# Side-chain replacements in a minibinder against a snake venom disintegrin

The target was the disintegrin domain of a zinc metalloproteinase/disintegrin from the pit viper Protobothrops flavoviridis. The site consisted mostly of loops, together with the end of the chain, and presented charged, aromatic and proline side chains.

Target sequence: TPVSGNEFLEAGEECDCGSPSNPCCDAATCKLRPGAQCADGLCCDQCRFKKKRTICRIARGDFPDDRCTGLSNDCPRWNDL

Starting binder, 91 residues: SEAKEILAVLENMPPEDAEEAAIKKEIVKNLRKNPTEEGMVAHLRQLAKNKKKKAVAEDVMRLLARELKKQGKPKAHAAVKKIVKKAFVHQ

A model of the two together, with the target as the first chain:
């Protein structure tokens, strides 16, 4: 992950070396700092996965609100099921 | 019927945690007694009166929908989505 200033994650989706203000990332290695589970995403808070069943997206139609799994930074969509 | 197919799949799904296991058992018990979509909607609406049970039941139904899609069961998958909509959104 050699590109500085690029806010997109590269291989493994661990850290974006181009983000100078991400405390969850080790800029020297482009990896999560020790003890961090995640660096971004709707289900990441202060380097930790949000609690299982935390609402991470408010429904706008025919489905319930989307909820965190507790095991990833992703906020899965009912619509994608 | 879709309700009987839903029951079969649900009975064979491993739960992700103890709360899901408990709610799944309740849903399976109700569905065995009354294997209909309408009965399932009514039962889920009853569970949804408790916020914690609602959240857990939503997870059970989400995992069920995912599993039905994986198994290539489009009628049952559509039925689950319809049940979820009626039970948790259009009360």
């Amino acid at each position: 992950t050699p590109v500085s200033g690029n806010e997109f994650l590269e291989a493994g989706e661990e850290c974006d070396c181009g983000s100078p203000s991400n405390p969850c990332c080790d800029a020297a290695t482009c990896k999560l700092r020790p003890g961090a589970q995640c660096a971004d995403g709707l289900c990441c808070d202060q380097c930790r996965f949000k609690k299982k069943r935390t609402i991470c997206r408010i429904a706008r139609g025919d489905f319930p609100d989307d909820r965190c799994t507790g095991l990833s930074n992703d906020c899965p969509r009912w619509n994608d099921l | 019927s879709e309700a009987k197919e839903i029951l079969a799949v649900l009975e064979n799904m491993p739960p992700e945690d103890a709360e899901e296991a408990a709610i799944k058992k309740e849903i399976v018990k109700n569905l065995r007694k009354n294997p209909t979509e309408e009965g399932m909607v009514a039962h889920l609406r009853q569970l949804a009166k408790n916020k914690k049970k609602k959240a857990v039941a939503e997870d059970v139904m989400r995992l069920l929908a995912r599993e039905l899609k994986k198994q290539g069961k489009p009628k049952a998958h559509a039925a689950v989505k319809k049940i979820v909509k009626k039970a948790f959104v259009h009360q």

All structures and binding effects described here were computed rather than measured and, however plausible, remain predictions.

In the starting model, acidic residues in the binder's helix 2 and the loop before it faced target Lys52 and Arg53. Helix 4 ran from target Arg53 past Arg67 to Trp78 and the terminal Leu81, while helix 5 covered target Asp62, Phe63 and Pro64. Each mutant was made from the best binder so far, called the template.

## Aspartate 17 to tyrosine

This replacement was predicted to be strongly deleterious. From its loop, binder Asp17 had formed salt bridges with target Lys52 and Arg53. Tyrosine is bulky and uncharged, so it probably deprived that basic pair of an important partner. The mutant could not be placed reliably on the target and was discarded.

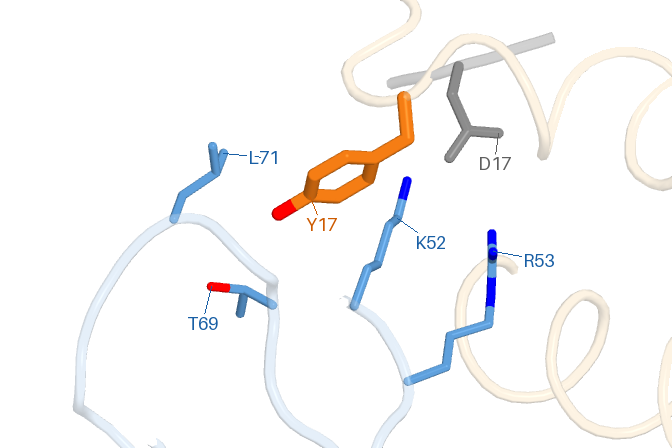
Aspartate 17 to tyrosine, with the old side chain in gray, the new one in orange, and target Lys52, Arg53, Thr69 and Leu71 in blue. Dashes in these pictures mark polar contacts in a single prediction; the text goes by what most predictions agree on, which may be fewer bonds.

## Aspartate 17 to arginine, glutamate 58 to tyrosine, methionine 61 to tyrosine and histidine 90 to lysine

The mutant ranked far lower than the template, and its binding mode was uncertain. Binder Arg17 brought positive charge to a position that had faced two basic residues, while Tyr58 in helix 4 removed the acid paired with target Arg67. Binder Met61 and His90 had only grazed target Trp78 and Asp62, respectively, making the lost acids the likelier causes.

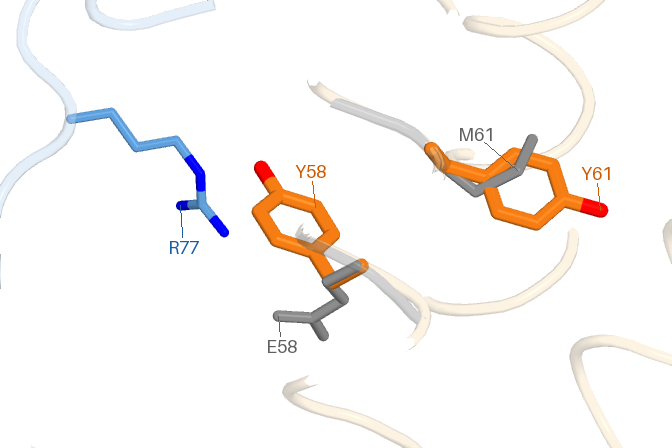
Glutamate 58 to tyrosine and methionine 61 to tyrosine near target Arg77, with the old binder overlaid on the new pose.

## Glutamate 20 to aspartate and isoleucine 23 to methionine

These helix 2 replacements were predicted to be neutral and were not kept. The shorter Asp20 still bridged to target Lys52 and Arg53, and binder position 23 made no lasting contact with either side chain. Elsewhere, binder Arg66 gained packing against target Leu81, while binder Asp59 lost its packing on Arg53 and binder Lys69 its hydrogen bond to target Asp80.

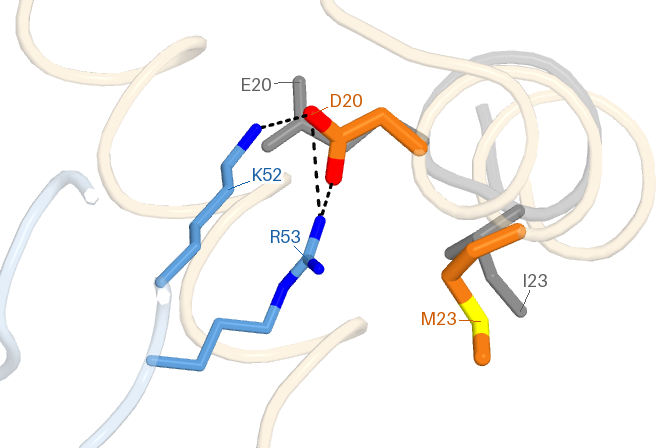
Glutamate 20 to aspartate and isoleucine 23 to methionine, with target Lys52 and Arg53.

## Arginine 66 to glutamine and lysine 81 to leucine

This pair was predicted to be beneficial, and the mutant became the template. In helix 4, Gln66 rested against target Leu81, which arginine had only brushed. In helix 5, Lys81 had touched target Phe63 and hydrogen-bonded to the backbone of target Leu81. The new leucine instead packed against target Trp78 and Leu81, suggesting that this surface favored a nonpolar partner. Binder Lys85 also exchanged its salt bridge to target Asp62 for contact with Phe63.

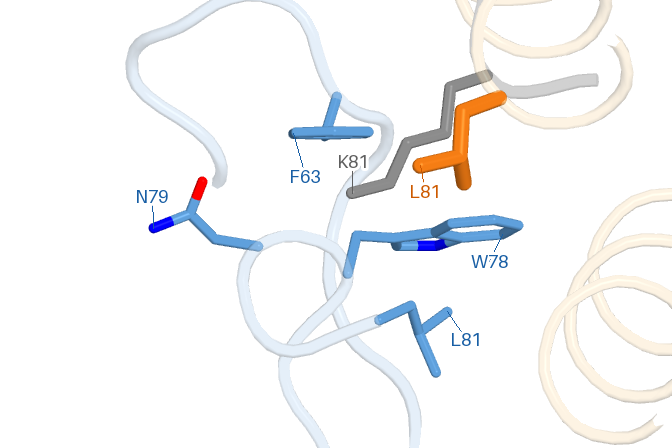
Binder lysine 81 to leucine, with target Phe63, Trp78, Asn79 and Leu81.

## Aspartate 17 to tryptophan and arginine 62 to leucine

A large predicted loss followed, with no dependable model of the complex. Binder Arg62, in helix 4, had lain against target Trp78. Removing the salt bridges of binder Asp17 was again a plausible cause, although the leucine's contribution could not be separated.

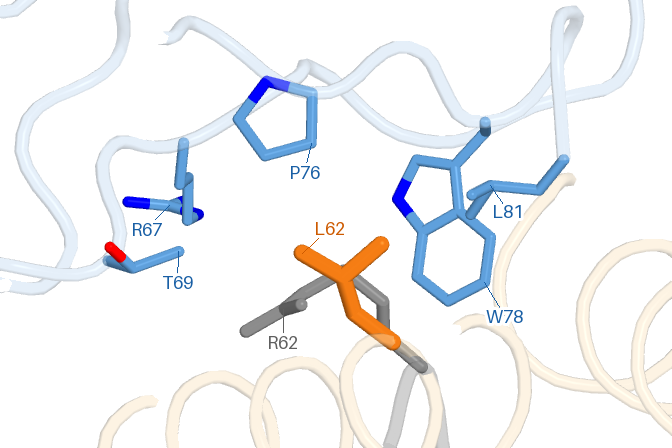
Arginine 62 to leucine, with target Arg67, Pro76, Trp78 and Leu81.

## Glutamate 20 to aspartate, with valine 56, histidine 77 and lysine 85 each to tryptophan

The combination was predicted to be severely damaging. Binder Trp56 kept valine's contact with target Arg53, and Trp77 made firmer contact with target Leu81, but binder Trp85 held only target Asp62 and lost Phe63. In helix 2, both Glu19 and the shortened residue 20 lost their salt bridges. The bulky rings may have shifted the binder enough to pull these acids from their partners.

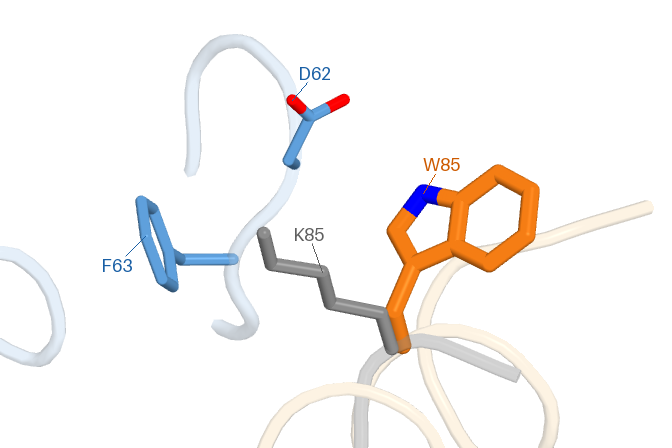
Lysine 85 to tryptophan beside target Asp62 and Phe63.

## Alanine 8 to lysine and alanine 55 to leucine

This mutant ranked lower. Position 8, in helix 1, stayed out of the interface. In helix 4, Ala55 had packed against target Arg53, whereas Leu55 met target Arg67. Binder Glu16 lost its salt bridge, Val56 lost its packing, and the binder's own Lys52 approached the like-charged target Arg53. These disturbances apparently outweighed new contacts between binder His77 and target Leu81.

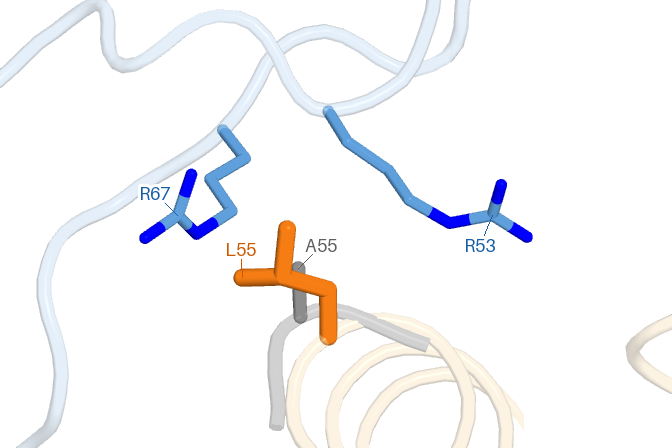
Alanine 55 to leucine, with target Arg53 and Arg67.

## Aspartate 17 to glutamine, glutamate 19 to tyrosine, histidine 77 to leucine and valine 84 to tyrosine

Together these were predicted to be highly deleterious, and no trustworthy binding geometry emerged. The binder lost two acids that had paired with target Arg53. In helix 5, His77 had made little contact, but Val84 had fitted against target Pro64 and Trp78, where tyrosine may have been too large. Lost charge, crowding or both could have been responsible.

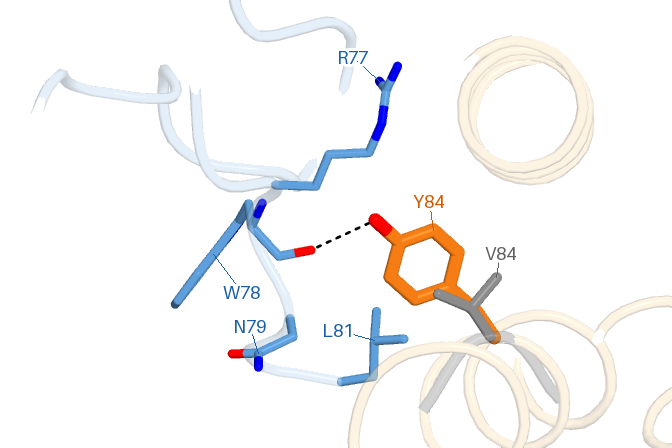
Valine 84 to tyrosine near target Arg77, Trp78, Asn79 and Leu81, with the old binder overlaid on the new pose.

## Lysine 69 to arginine

Arginine was predicted to be tolerated, with no advantage. Lys69, in helix 4, had hydrogen-bonded to the backbone of target Asp80. Arg69 kept that bond and added packing and a backbone hydrogen bond with target Leu81, to which binder His77 also bonded. The extra contacts did not translate into a higher rank, and lysine stayed.

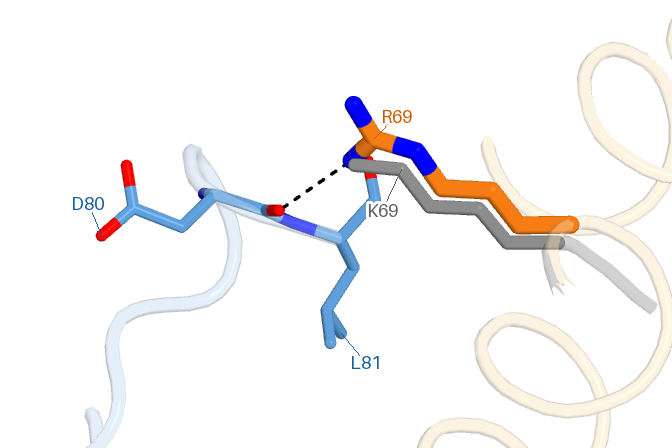
Lysine 69 to arginine beside target Asp80 and Leu81.

## Arginine 62 to lysine and histidine 90 to lysine

The result was a predicted loss. Binder Lys62 still lay against target Trp78, but Lys90, in the terminal loop, gave up histidine's hydrogen bond to target Asp62. That bond may have mattered, or lysine may have covered the tryptophan ring less well than arginine's flat guanidinium group.

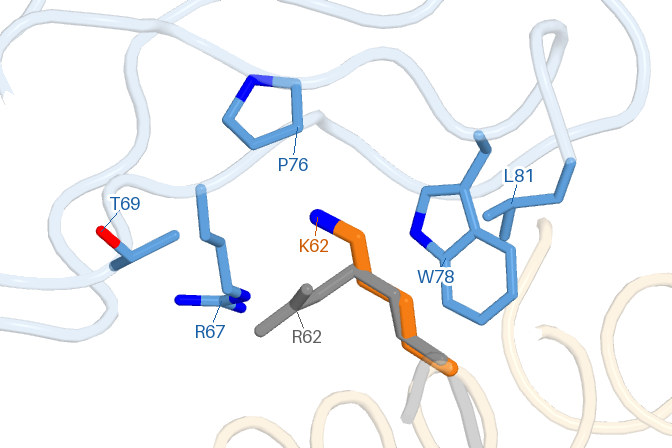
Arginine 62 to lysine, with target Arg67, Pro76, Trp78 and Leu81.

## Valine 84 to isoleucine

The isoleucine mutant ranked lower than the template. Like valine, Ile84 packed against target Pro64 and Trp78, but binder Leu81, one helical turn away, lost its contact with Trp78. The extra carbon probably crowded a snug fit, and new contacts from binder Gln91 to target Gly61 and Asp62 did not compensate.

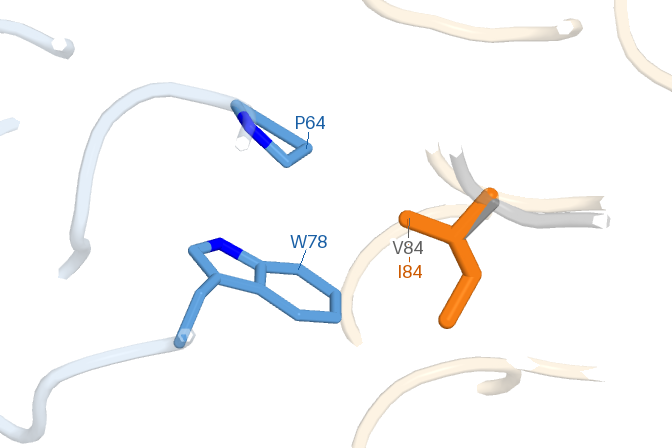
Valine 84 to isoleucine, with target Pro64 and Trp78.

## Glutamate 20 to aspartate, arginine 62 to lysine, alanine 76 to leucine and valine 84 to isoleucine

This set was predicted to be damaging. Binder Lys62 touched target Trp78 and Leu81, and position 76 in helix 5 remained off the interface. More suggestively, binder Asp20 failed to keep glutamate's salt bridges, and with Ile84 present, binder Leu81 again parted from target Trp78.

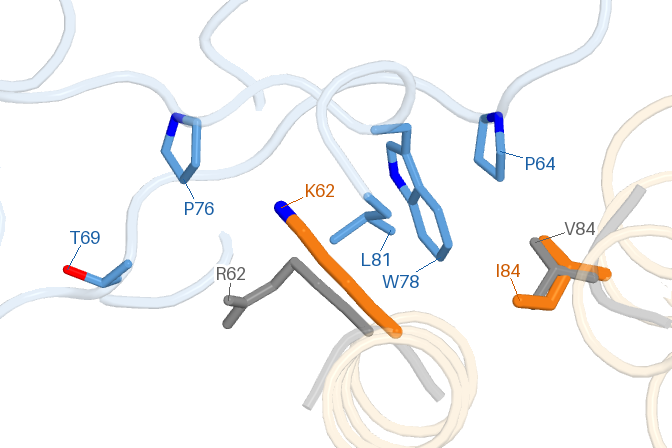
Arginine 62 to lysine and valine 84 to isoleucine, with target Pro64, Pro76, Trp78 and Leu81.

## Leucine 81 to lysine

Restoring the original residue was predicted to be deleterious. Binder Lys81 regained target Phe63 and the backbone hydrogen bond to target Leu81, and binder Lys85 recovered its salt bridge, but position 81 no longer touched target Trp78. Because Gln66 was retained, this reversal isolated the leucine's benefit. Its nonpolar packing seemed worth more than the recovered polar contacts.

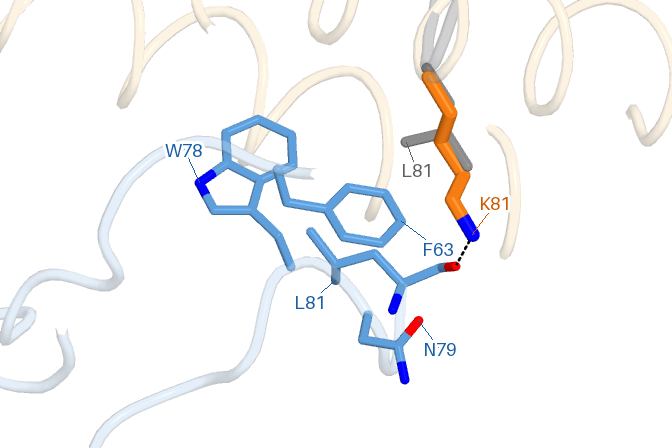
Binder leucine 81 to lysine, with target Phe63, Trp78, Asn79 and Leu81.

## Alanine 55 to glutamate

The predicted effect was neutral, so alanine remained. Binder Glu55 packed against target Arg53 as alanine had, without forming a salt bridge. Unlike leucine earlier, it preserved the original contact, which suggested that size alone was not the obstacle here.

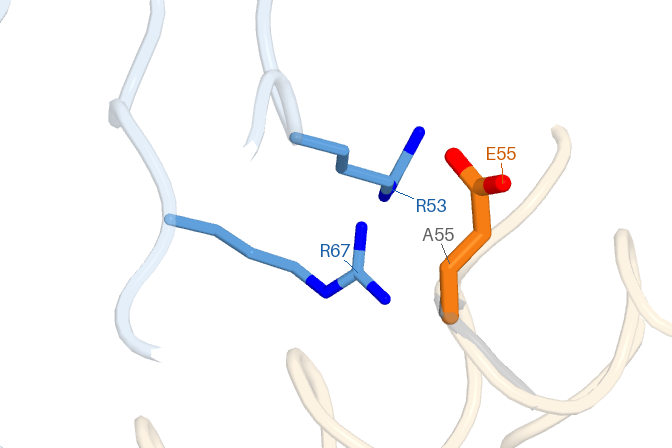
Alanine 55 to glutamate, with target Arg53 and Arg67.

## Glutamate 16 to aspartate

This mutant ranked about level with the template and was not adopted. Binder Glu16, in the loop, had formed a salt bridge with target Lys52, which the shorter aspartate scarcely reached. That bridge appeared dispensable, perhaps because binder Asp17 and Glu20 served the same lysine.

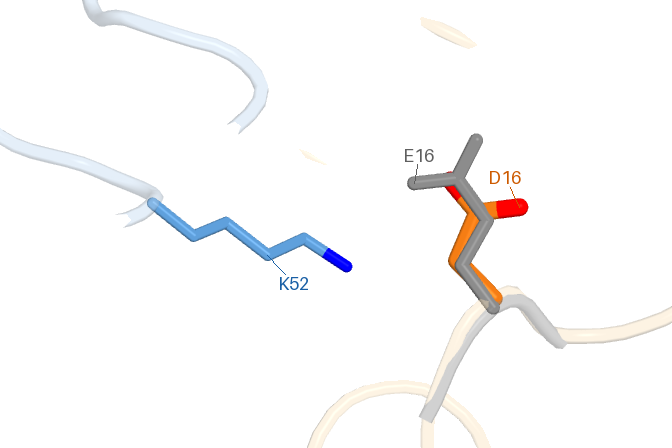
Glutamate 16 to aspartate beside target Lys52.

## Glutamate 58 to lysine

The charge reversal was predicted to be severely damaging and left the binder's placement uncertain. Glu58 had linked helix 4 to target Arg67 through a salt bridge. Lysine presumably turned that attraction into repulsion, consistent with the poor rank of the earlier mutant that also lacked this acid.

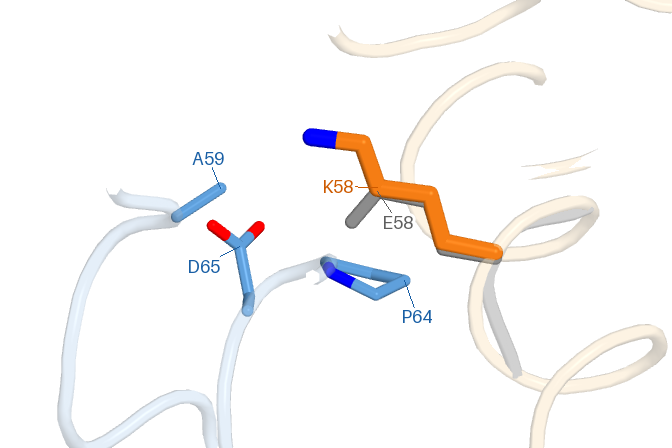
Glutamate 58 to lysine near target Ala59, Pro64 and Asp65, with the old binder overlaid on the new pose.

## Arginine 62 to phenylalanine

Phenylalanine was predicted to be advantageous and entered the template. Where binder Arg62 had packed only against target Trp78, Phe62 engaged target Pro76, Arg77, Trp78 and Leu81. A broad, uncharged ring suits proline, tryptophan and leucine surfaces, and removing a positive charge near target Arg77 may also have helped.

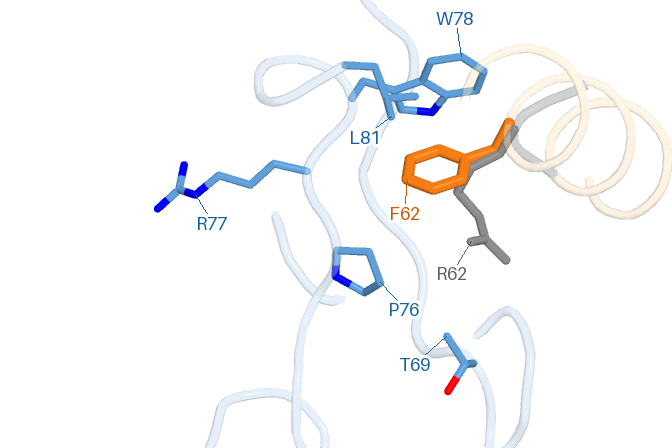
Arginine 62 to phenylalanine, with target Pro76, Arg77, Trp78 and Leu81.

## Phenylalanine 62 to leucine and lysine 69 to tyrosine

The mutant ranked far below the new template. Binder Leu62 retained target Trp78 and Leu81 but not Pro76 or Arg77. Binder Tyr69 lost lysine's hydrogen bond to the target Asp80 backbone and its packing against target Leu81. Binder Leu81 also slipped from target Phe63 and Leu81. The hold on the target's tail thus seemed to loosen, though neither replacement could be blamed alone.

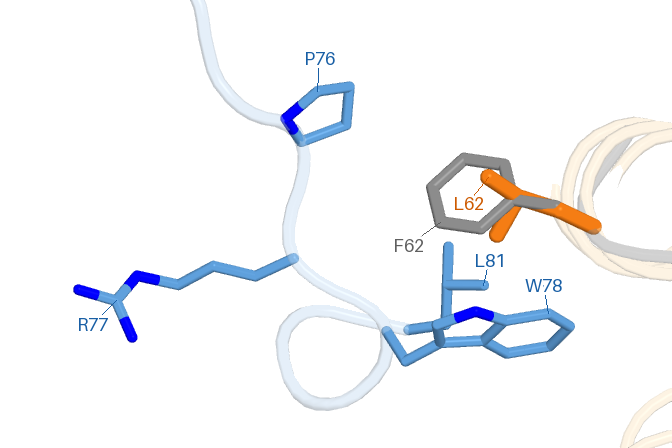
Phenylalanine 62 to leucine, with target Pro76, Arg77, Trp78 and Leu81.

## Proline 15 to alanine, alanine 18 to proline, glutamate 20 to aspartate and lysine 54 to arginine

These replacements gave a slight predicted gain and were all kept. Binder Asp20 preserved the salt bridges to target Lys52 and Arg53, while binder positions 15, 18 and 54 had no persistent target contact before or after. Binder Asp59 lost its packing against Arg53 but remained paired with it. The contacts did not explain the gain, although proline near the start of helix 2 might have steadied the neighboring acids.

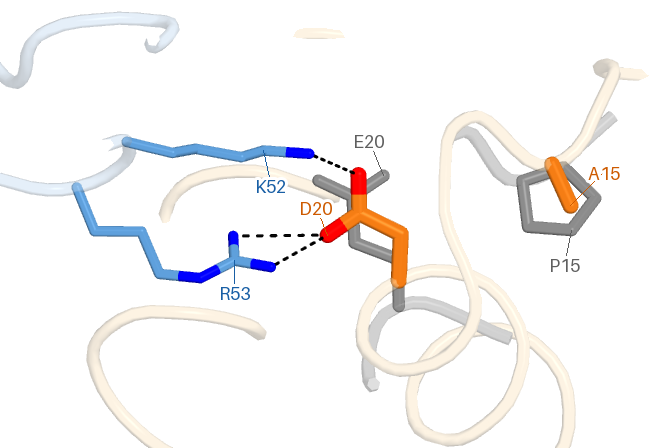
Glutamate 20 to aspartate and proline 15 to alanine, with target Lys52 and Arg53.

## The resulting design and the target's preferences

That last mutant was the best overall. Carrying Ala15, Pro18, Asp20, Arg54, Phe62, Gln66 and Leu81, it ranked far higher than the starting binder, and its interface was predicted with confidence.

Final sequence: SEAKEILAVLENMPAEDPEDAAIKKEIVKNLRKNPTEEGMVAHLRQLAKNKKKRAVAEDVMFLLAQELKKQGKPKAHAAVLKIVKKAFVHQ

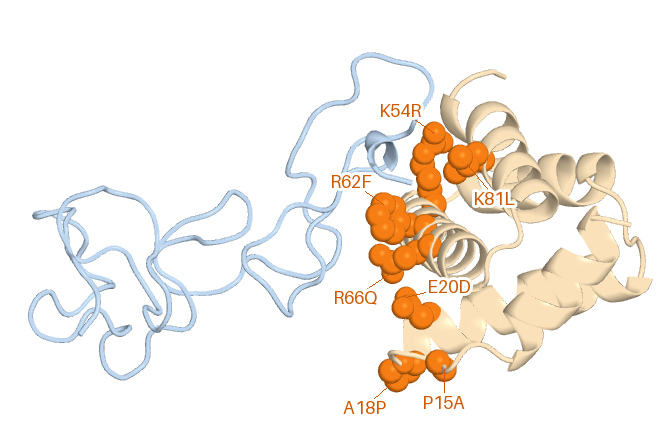
The final complex, with the target in pale blue, the binder in pale orange, and side chains that differ from the start as orange spheres.

The predictions favored a binder that met the target's basic residues with acids. Binder Asp17, Glu19, Asp59 and either acid at position 20 surrounded target Lys52 and Arg53, while binder Glu58 paired with target Arg67. Around target Trp78, they favored closely fitted nonpolar side chains on the binder: phenylalanine at 62, leucine at 81 and valine at 84. Beside these, lysine or arginine at 69 bonded to the target backbone, and binder Lys85, Phe88, Val89 and His90 covered the target loop from Asp62 to Pro64.

The predictions argued against removing the acid at 17, reversing the charge at 58, returning lysine to 81 or enlarging residue 84, even by one carbon. Adding several bulky rings at once was also disfavored, and extra polar contacts near the target's tail brought no predicted advantage.